Q: The target is the bacterial tRNA threonylcarbamoyladenosine biosynthesis protein TsaE: MSSITSTSAEETVAHGQTVAATLRRGDVLALSGELGAGKTHFVKGLAAGLGAPVSVTSPTFTLIHEYAGGRLPLYHFDFYRLDDADAALRIGLDEYLFGDGVCVIEWAEKFPALLPPHTRWLRFTHRDDGARVIEESPAP

The starting minibinder is: MSEDIEVKIFRLRDRRGRPYVRVFLFDKNGNILIGFRITAEGVRIFRNPFAEVTEELLRKAEEAKEKGLEELEELLR

A: All structures and binding effects here are predictions from computer-modelled interfaces, not measurements.

Q: The first step is Ile32→Val/Asn48→Val in the binder's loops. Ile32 touches target Leu89, Asp94, Phe98 and Leu114, and Asn48 also meets that Phe98. What happens?

A: Predicted affinity falls sharply, and the variant cannot be placed reliably on the target. The valines may cover target Phe98 less well, though neither can be blamed alone. The starting design remains the template, the best so far and the basis for the next mutations.

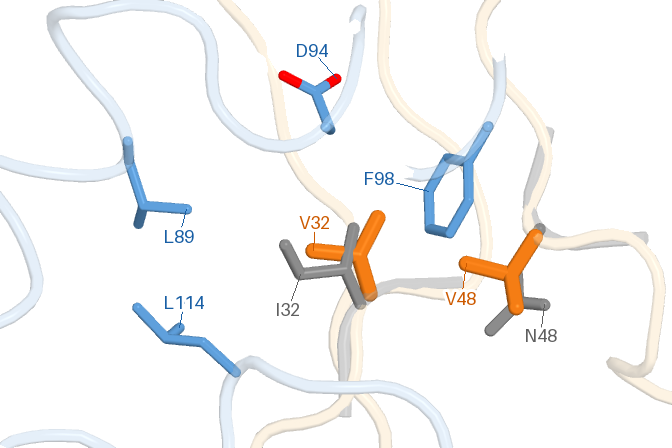
Ile32→Val/Asn48→Val is overlaid on the earlier pose, with old side chains gray, new ones orange, and target Leu89, Asp94, Phe98 and Leu114 blue. The close-ups each come from a single predicted structure, whose polar contacts are dashed; some don't hold up in repeat predictions, and the text doesn't count them.

Q: What about Phe26→Leu/Phe50→Glu? Phe26, on strand 2, rests against target Leu89, and loop residue Phe50 against target His118.

A: This ranks far higher and becomes the template. Glu50 hydrogen-bonds to target His118 and contacts Pro117, while Leu26 only grazes target Leu89 and Leu114. Binder Phe46 also reaches target Asp94. A hydrogen-bond acceptor plausibly suits the histidine better than a phenyl ring, but either mutation could contribute.

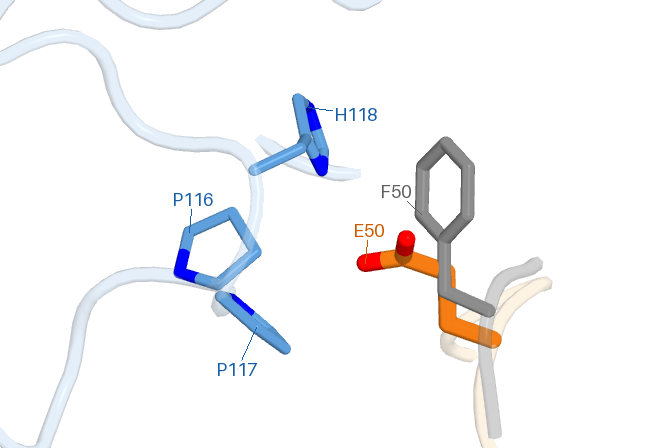
Phe50→Glu is shown beside target Pro116, Pro117 and His118.

Q: Next is Gly35→Tyr/Phe46→Leu. Gly35, on strand 3, skims target Asp94, while Phe46, on strand 4, lies against target Asp94 and Glu95.

A: Predicted binding is much weaker, with no dependable bound arrangement. There may be no room for tyrosine in place of glycine, or leucine may be a poor substitute for the flat ring.

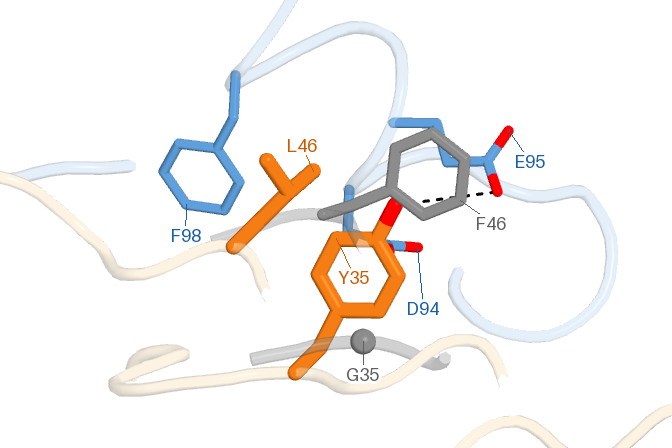
Gly35→Tyr/Phe46→Leu appears with target Asp94, Glu95 and Phe98.

Q: And Asn31→Gln/Phe46→Tyr? Loop residue Asn31 brushes target Ala113 and Leu115, and Phe46 still meets the two acidic residues.

A: Predicted affinity rises, so both mutations enter the template. Gln31 contacts target Pro117 and Tyr46 keeps the ring's partners, although binder Ile32 loses target Leu114. Glutamine's longer reach may help, as may a more polar ring beside the carboxylates.

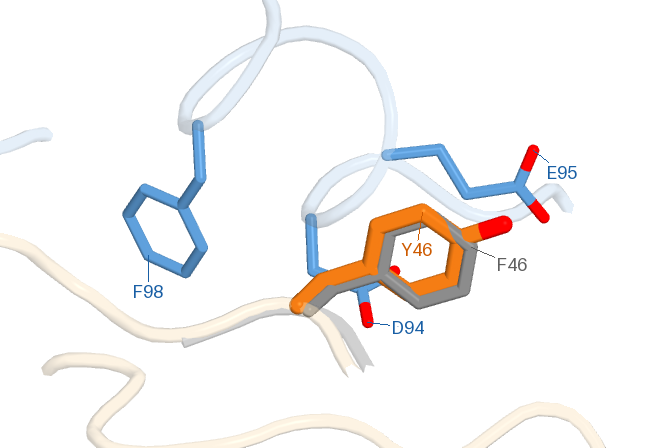
Phe46→Tyr is drawn near target Asp94, Glu95 and Phe98.

Q: How does Leu12→Met/Leu26→Gln fare? Leu12, on strand 1, leans on target Arg90, and Leu26 lightly touches target Leu89.

A: It ranks lower and is dropped. Met12 retains target Arg90, and Gln26 grazes target Leu89 and Leu114, so the contacts explain little. A polar amide may be unwelcome beside those leucines.

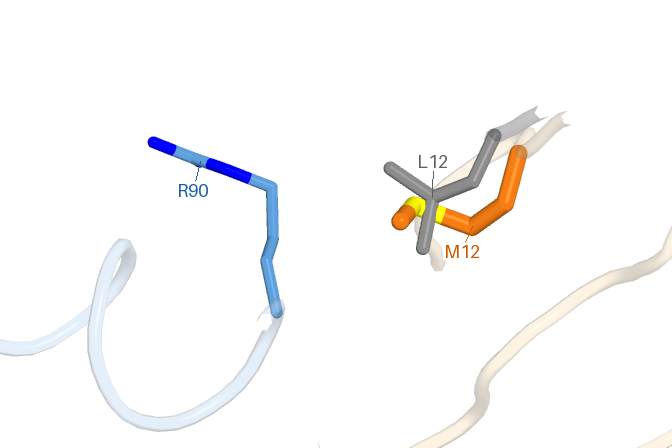
Leu12→Met is shown with target Arg90.

Q: Then comes Leu12→Ala/Ile32→Ser, where Leu12 meets target Arg90 and Ile32 meets target Leu89, Asp94 and Phe98.

A: The pair is predicted to diminish binding greatly. Ala12 has no lasting contact, and Ser32 keeps only target Phe98. Binder Phe10 also loses target Leu89, and binder Tyr46 loses target Asp94. The smaller side chains probably leave the interface loosely filled.

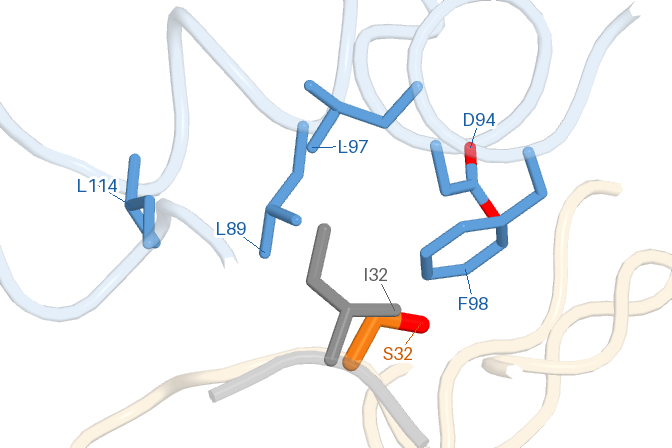
Ile32→Ser appears among target Leu89, Asp94, Leu97, Phe98 and Leu114.

Q: What does Phe24→Val/Arg47→Lys do? Phe24, on strand 2, contacts target Leu89 and Asp94, while Arg47, on strand 4, just reaches target Phe98.

A: Predicted binding is stronger, making this the template. Val24 keeps target Leu89, and Lys47 remains peripheral. Binder Arg22 gains a hydrogen bond to the target's Leu89 backbone, binder Ile32 regains target Leu114, and binder Arg37 settles against target Glu95, though binder Tyr46 loses target Asp94. Removing the bulky ring may let its neighbours fit better, but that mutation is not tested alone.

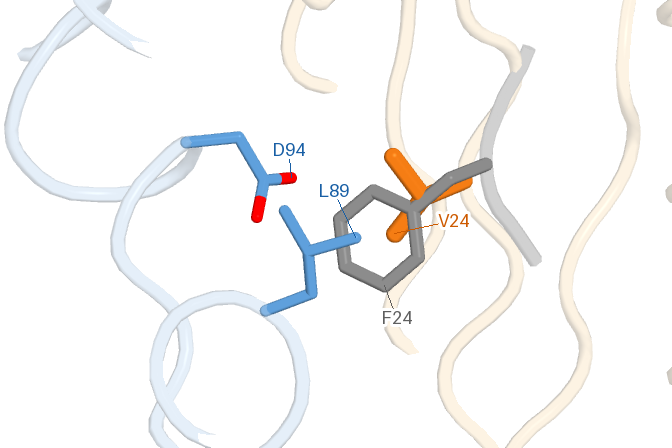
Phe24→Val is drawn beside target Leu89 and Asp94.

Q: Now take Val24→Tyr/Ile32→Met. Both old residues touch target Leu89, and Ile32 also touches target Asp94, Phe98 and Leu114.

A: Predicted affinity falls, and the template stays. Tyr24 hydrogen-bonds to the target's Asp94 and Leu89 backbone, while Met32 trades target Leu114 for Leu93. Binder Arg22 shifts toward target Arg90, losing its Leu89 hydrogen bond and Asp94 salt bridge. Tyrosine may simply be competing for the arginine's partners.

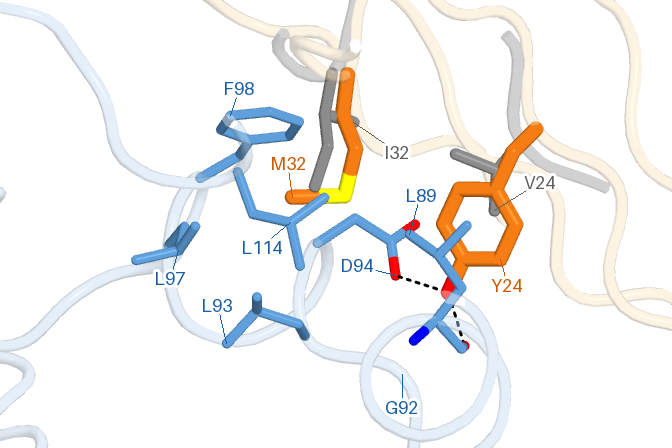
Val24→Tyr/Ile32→Met is shown with target Leu89, Leu93, Asp94, Phe98 and Leu114.

Q: What follows from Phe10→Glu/Asn48→Phe? Phe10, on strand 1, covers target Asp86, Leu89 and Arg90, and Asn48 adjoins target Phe98.

A: The variant ranks far lower, and its position on the target is uncertain. Glutamate would replace a hydrophobic contact with a negative charge near target Asp86, while the new phenylalanine might crowd the loop.

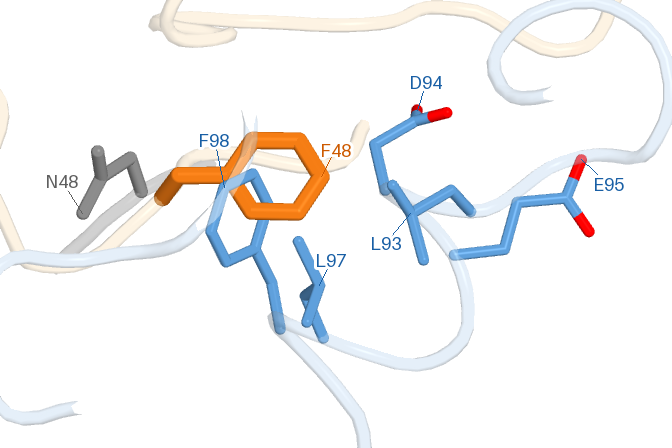
Asn48→Phe is superimposed on the earlier pose near target Leu93, Asp94, Glu95, Leu97 and Phe98.

Q: And Gln31→Leu/Tyr46→His? Gln31 sits against target Pro117, and Tyr46 against target Glu95.

A: Predicted binding is essentially unchanged, so the template is kept. Leu31 only skims the target loop from Ala113 to Pro117. His46 hydrogen-bonds to target Asp94 and contacts Glu95 and Phe98, while binder Arg22 loses its salt bridge to that aspartate and shifts toward target Arg90. Gains and losses may cancel.

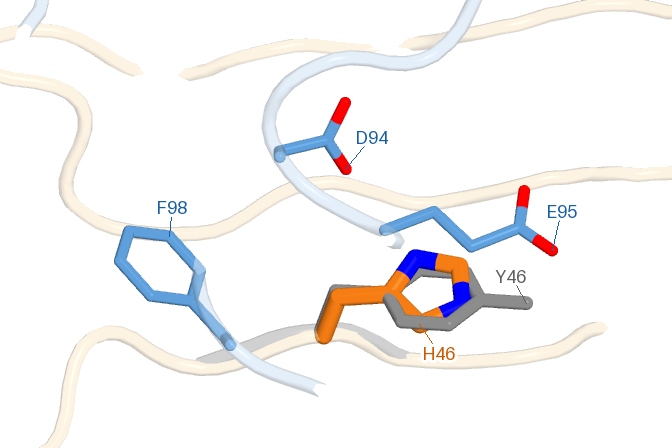
Tyr46→His appears beside target Asp94, Glu95 and Phe98.

Q: The next step is Leu12→Phe/Glu50→Lys. Leu12 contacts target Arg90, and Glu50 hydrogen-bonds to target His118.

A: This is predicted to destabilize the complex substantially. Phe12 still meets target Arg90, and Lys50 lies against target Pro117 and His118 without the hydrogen bond. Losing that acceptor is a likely cost, consistent with the earlier gain involving Glu50, though the bulk of Phe12 may also matter.

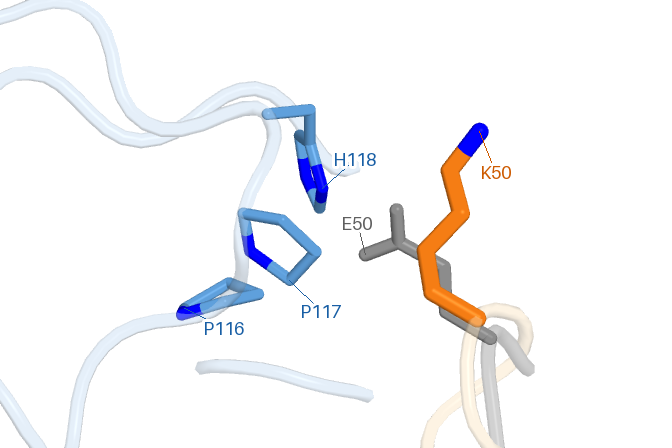
Glu50→Lys is drawn with target Pro116, Pro117 and His118.

Q: What about Arg22→Glu/Lys47→Phe? From strand 2, Arg22 forms salt bridges with target Asp94 and Glu95, touches Gly92 and hydrogen-bonds to the Leu89 backbone. Lys47 brushes target Phe98.

A: Predicted affinity falls steeply, and no trustworthy complex emerges. The charge reversal would put a carboxylate beside two acidic target residues, probably turning attraction into repulsion.

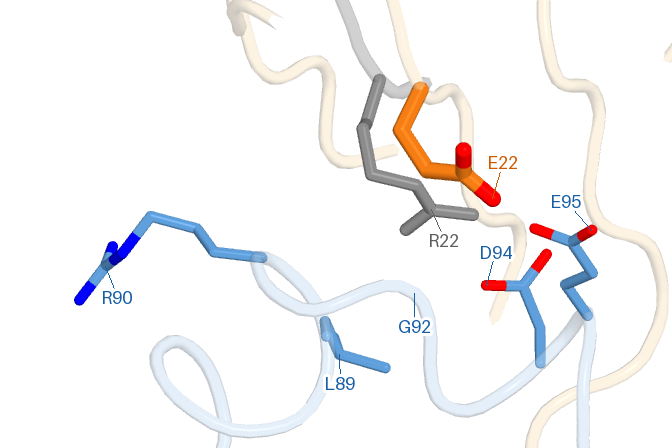
Arg22→Glu is shown near target Leu89, Arg90, Gly92, Asp94 and Glu95.

Q: How about Ile32→Tyr/Pro49→Met? Ile32 nestles among target Leu89, Asp94, Phe98 and Leu114, and loop residue Pro49 rests on that Phe98.

A: Predicted binding is far weaker. Tyr32 hydrogen-bonds to target Asp94 and keeps Phe98 but loses both leucines, while Met49 finds no steady partner. The new bond apparently cannot repay the lost hydrophobic contact, and removing proline may loosen the loop.

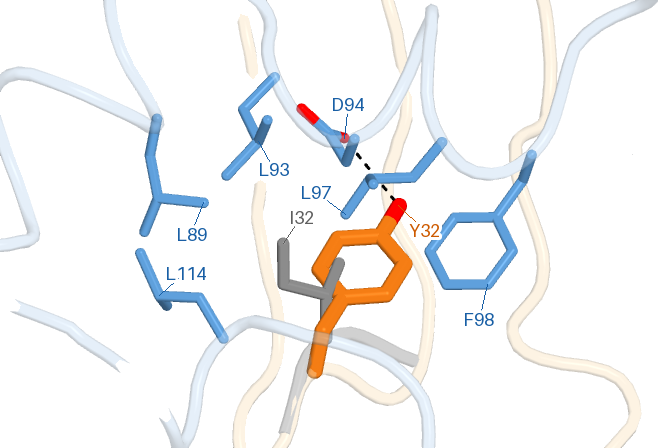
Ile32→Tyr appears among target Leu89, Leu93, Asp94, Leu97, Phe98 and Leu114.

Q: Next is Arg22→Ala/Gly30→Ile. Arg22 bridges target Asp94 and Glu95, while loop residue Gly30 hardly reaches target Ala113 and Leu114.

A: It ranks much lower. Ile30 makes fuller contact with both those loop neighbours on the target, and binder Tyr46 gains target Phe98, but Ala22 holds no contact. This suggests that losing the arginine is costly even without charge repulsion.

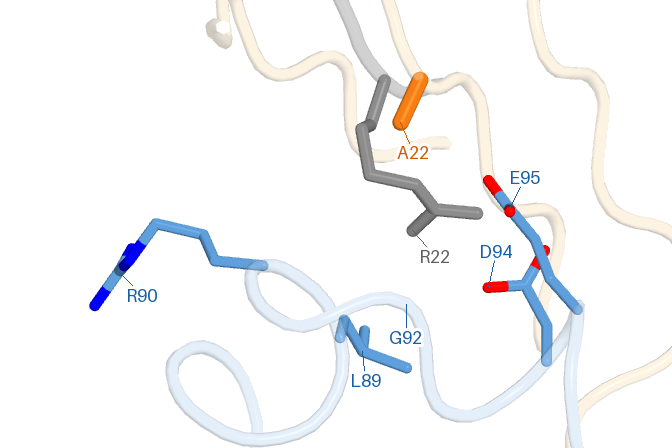
Arg22→Ala is drawn beside target Leu89, Arg90, Gly92, Asp94 and Glu95.

Q: And Arg22→Met/Asn48→Arg, with Arg22 at that same acidic pair and Asn48 against target Phe98?

A: These mutations are predicted to diminish binding severely, leaving the bound geometry unresolved. Methionine is long but cannot form salt bridges, so length alone seems insufficient. Arg48 may carry its own penalty.

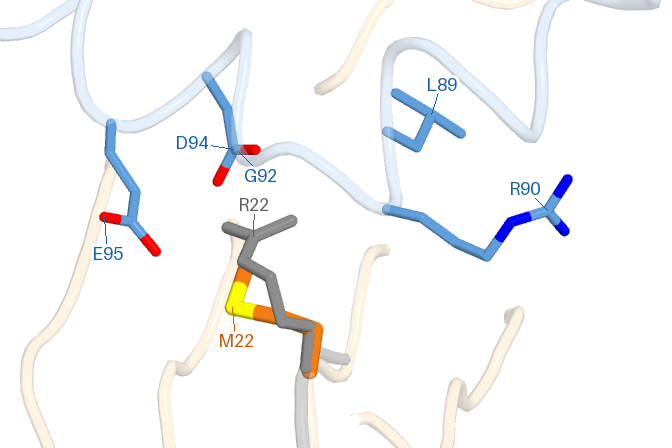
Arg22→Met is overlaid on the earlier pose with target Leu89, Arg90, Gly92, Asp94 and Glu95.

Q: What happens with Ile32→Arg/Tyr46→Trp? Ile32 contacts target Leu89, Asp94, Phe98 and Leu114, and Tyr46 contacts target Glu95.

A: Predicted affinity falls a long way. Arg32 forms a salt bridge with target Asp94 and a hydrogen bond to the Leu114 backbone, but gives up Phe98. Trp46 spans target Asp94, Glu95 and Phe98. Binder Arg22 loses its own bridge to the aspartate, so the new residues may disrupt that network while placing a charge in a largely nonpolar patch.

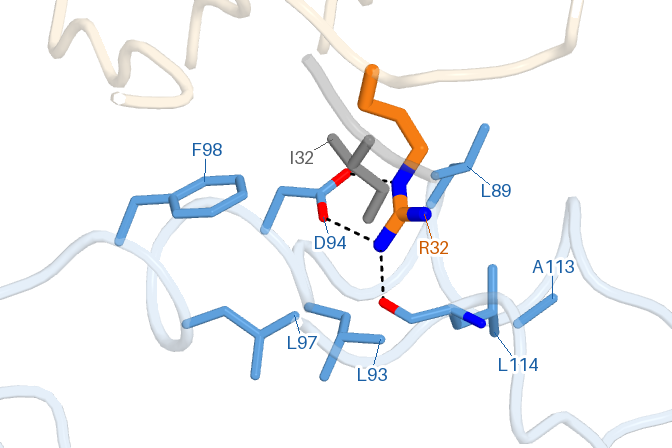
Ile32→Arg is shown among target Leu89, Asp94, Phe98, Ala113 and Leu114.

Q: What about Arg37→Leu/Lys47→Glu? Arg37, on strand 3, forms a salt bridge with target Glu95, and Lys47 grazes target Phe98.

A: The variant ranks far lower and has no reliable placement. Leucine cannot make the salt bridge, and both mutations leave the binder more negative, which probably suits this acidic surface poorly.

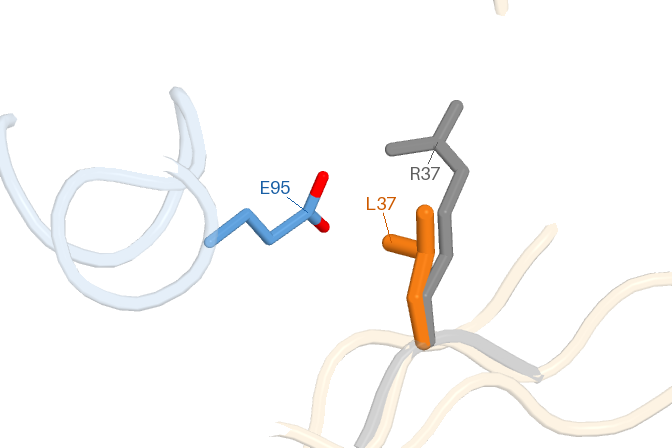
Arg37→Leu is superimposed on the earlier pose beside target Glu95.

Q: Which design is best overall?

A: The template from the seventh step, which ranks far higher than the start and has a confidently predicted interface. It carries Phe24→Val/Phe26→Leu/Asn31→Gln/Phe46→Tyr/Arg47→Lys/Phe50→Glu.

Its sequence is: MSEDIEVKIFRLRDRRGRPYVRVVLLDKNGQILIGFRITAEGVRIYKNPEAEVTEELLRKAEEAKEKGLEELEELLR

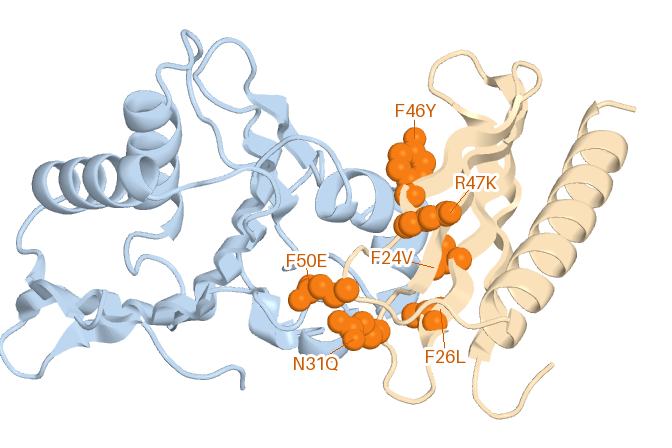
The final complex shows the target in pale blue and the binder in pale orange, with side chains that differ from the start as orange spheres.

Q: So what does TsaE want from a binder?

A: Since mutations come in pairs, single-position preferences are inferences. The predictions favor arginines at binder positions 22 and 37, facing the helical target residues Asp94 and Glu95. They favor isoleucine at 32, spanning target Leu89, Phe98 and Leu114, and a hydrogen-bond acceptor such as glutamate at 50 for target His118.

Around these, modest aliphatic side chains at 24 and 26 suit target Leu89, and a polar ring at 46 suits target Glu95. Binder Lys8, Phe10 and Leu12 together cover target Asp86, Leu89 and Arg90. Binder Asn48 and Pro49 meet target Phe98, and binder Gln31 reaches target Pro117.

The predictions disfavor removing either arginine, adding negative charge near the target's acidic residues, and replacing binder Ile32, whether with something smaller, bulkier or charged. They also argue against new polar contacts that cost hydrophobic packing or take partners away from binder Arg22.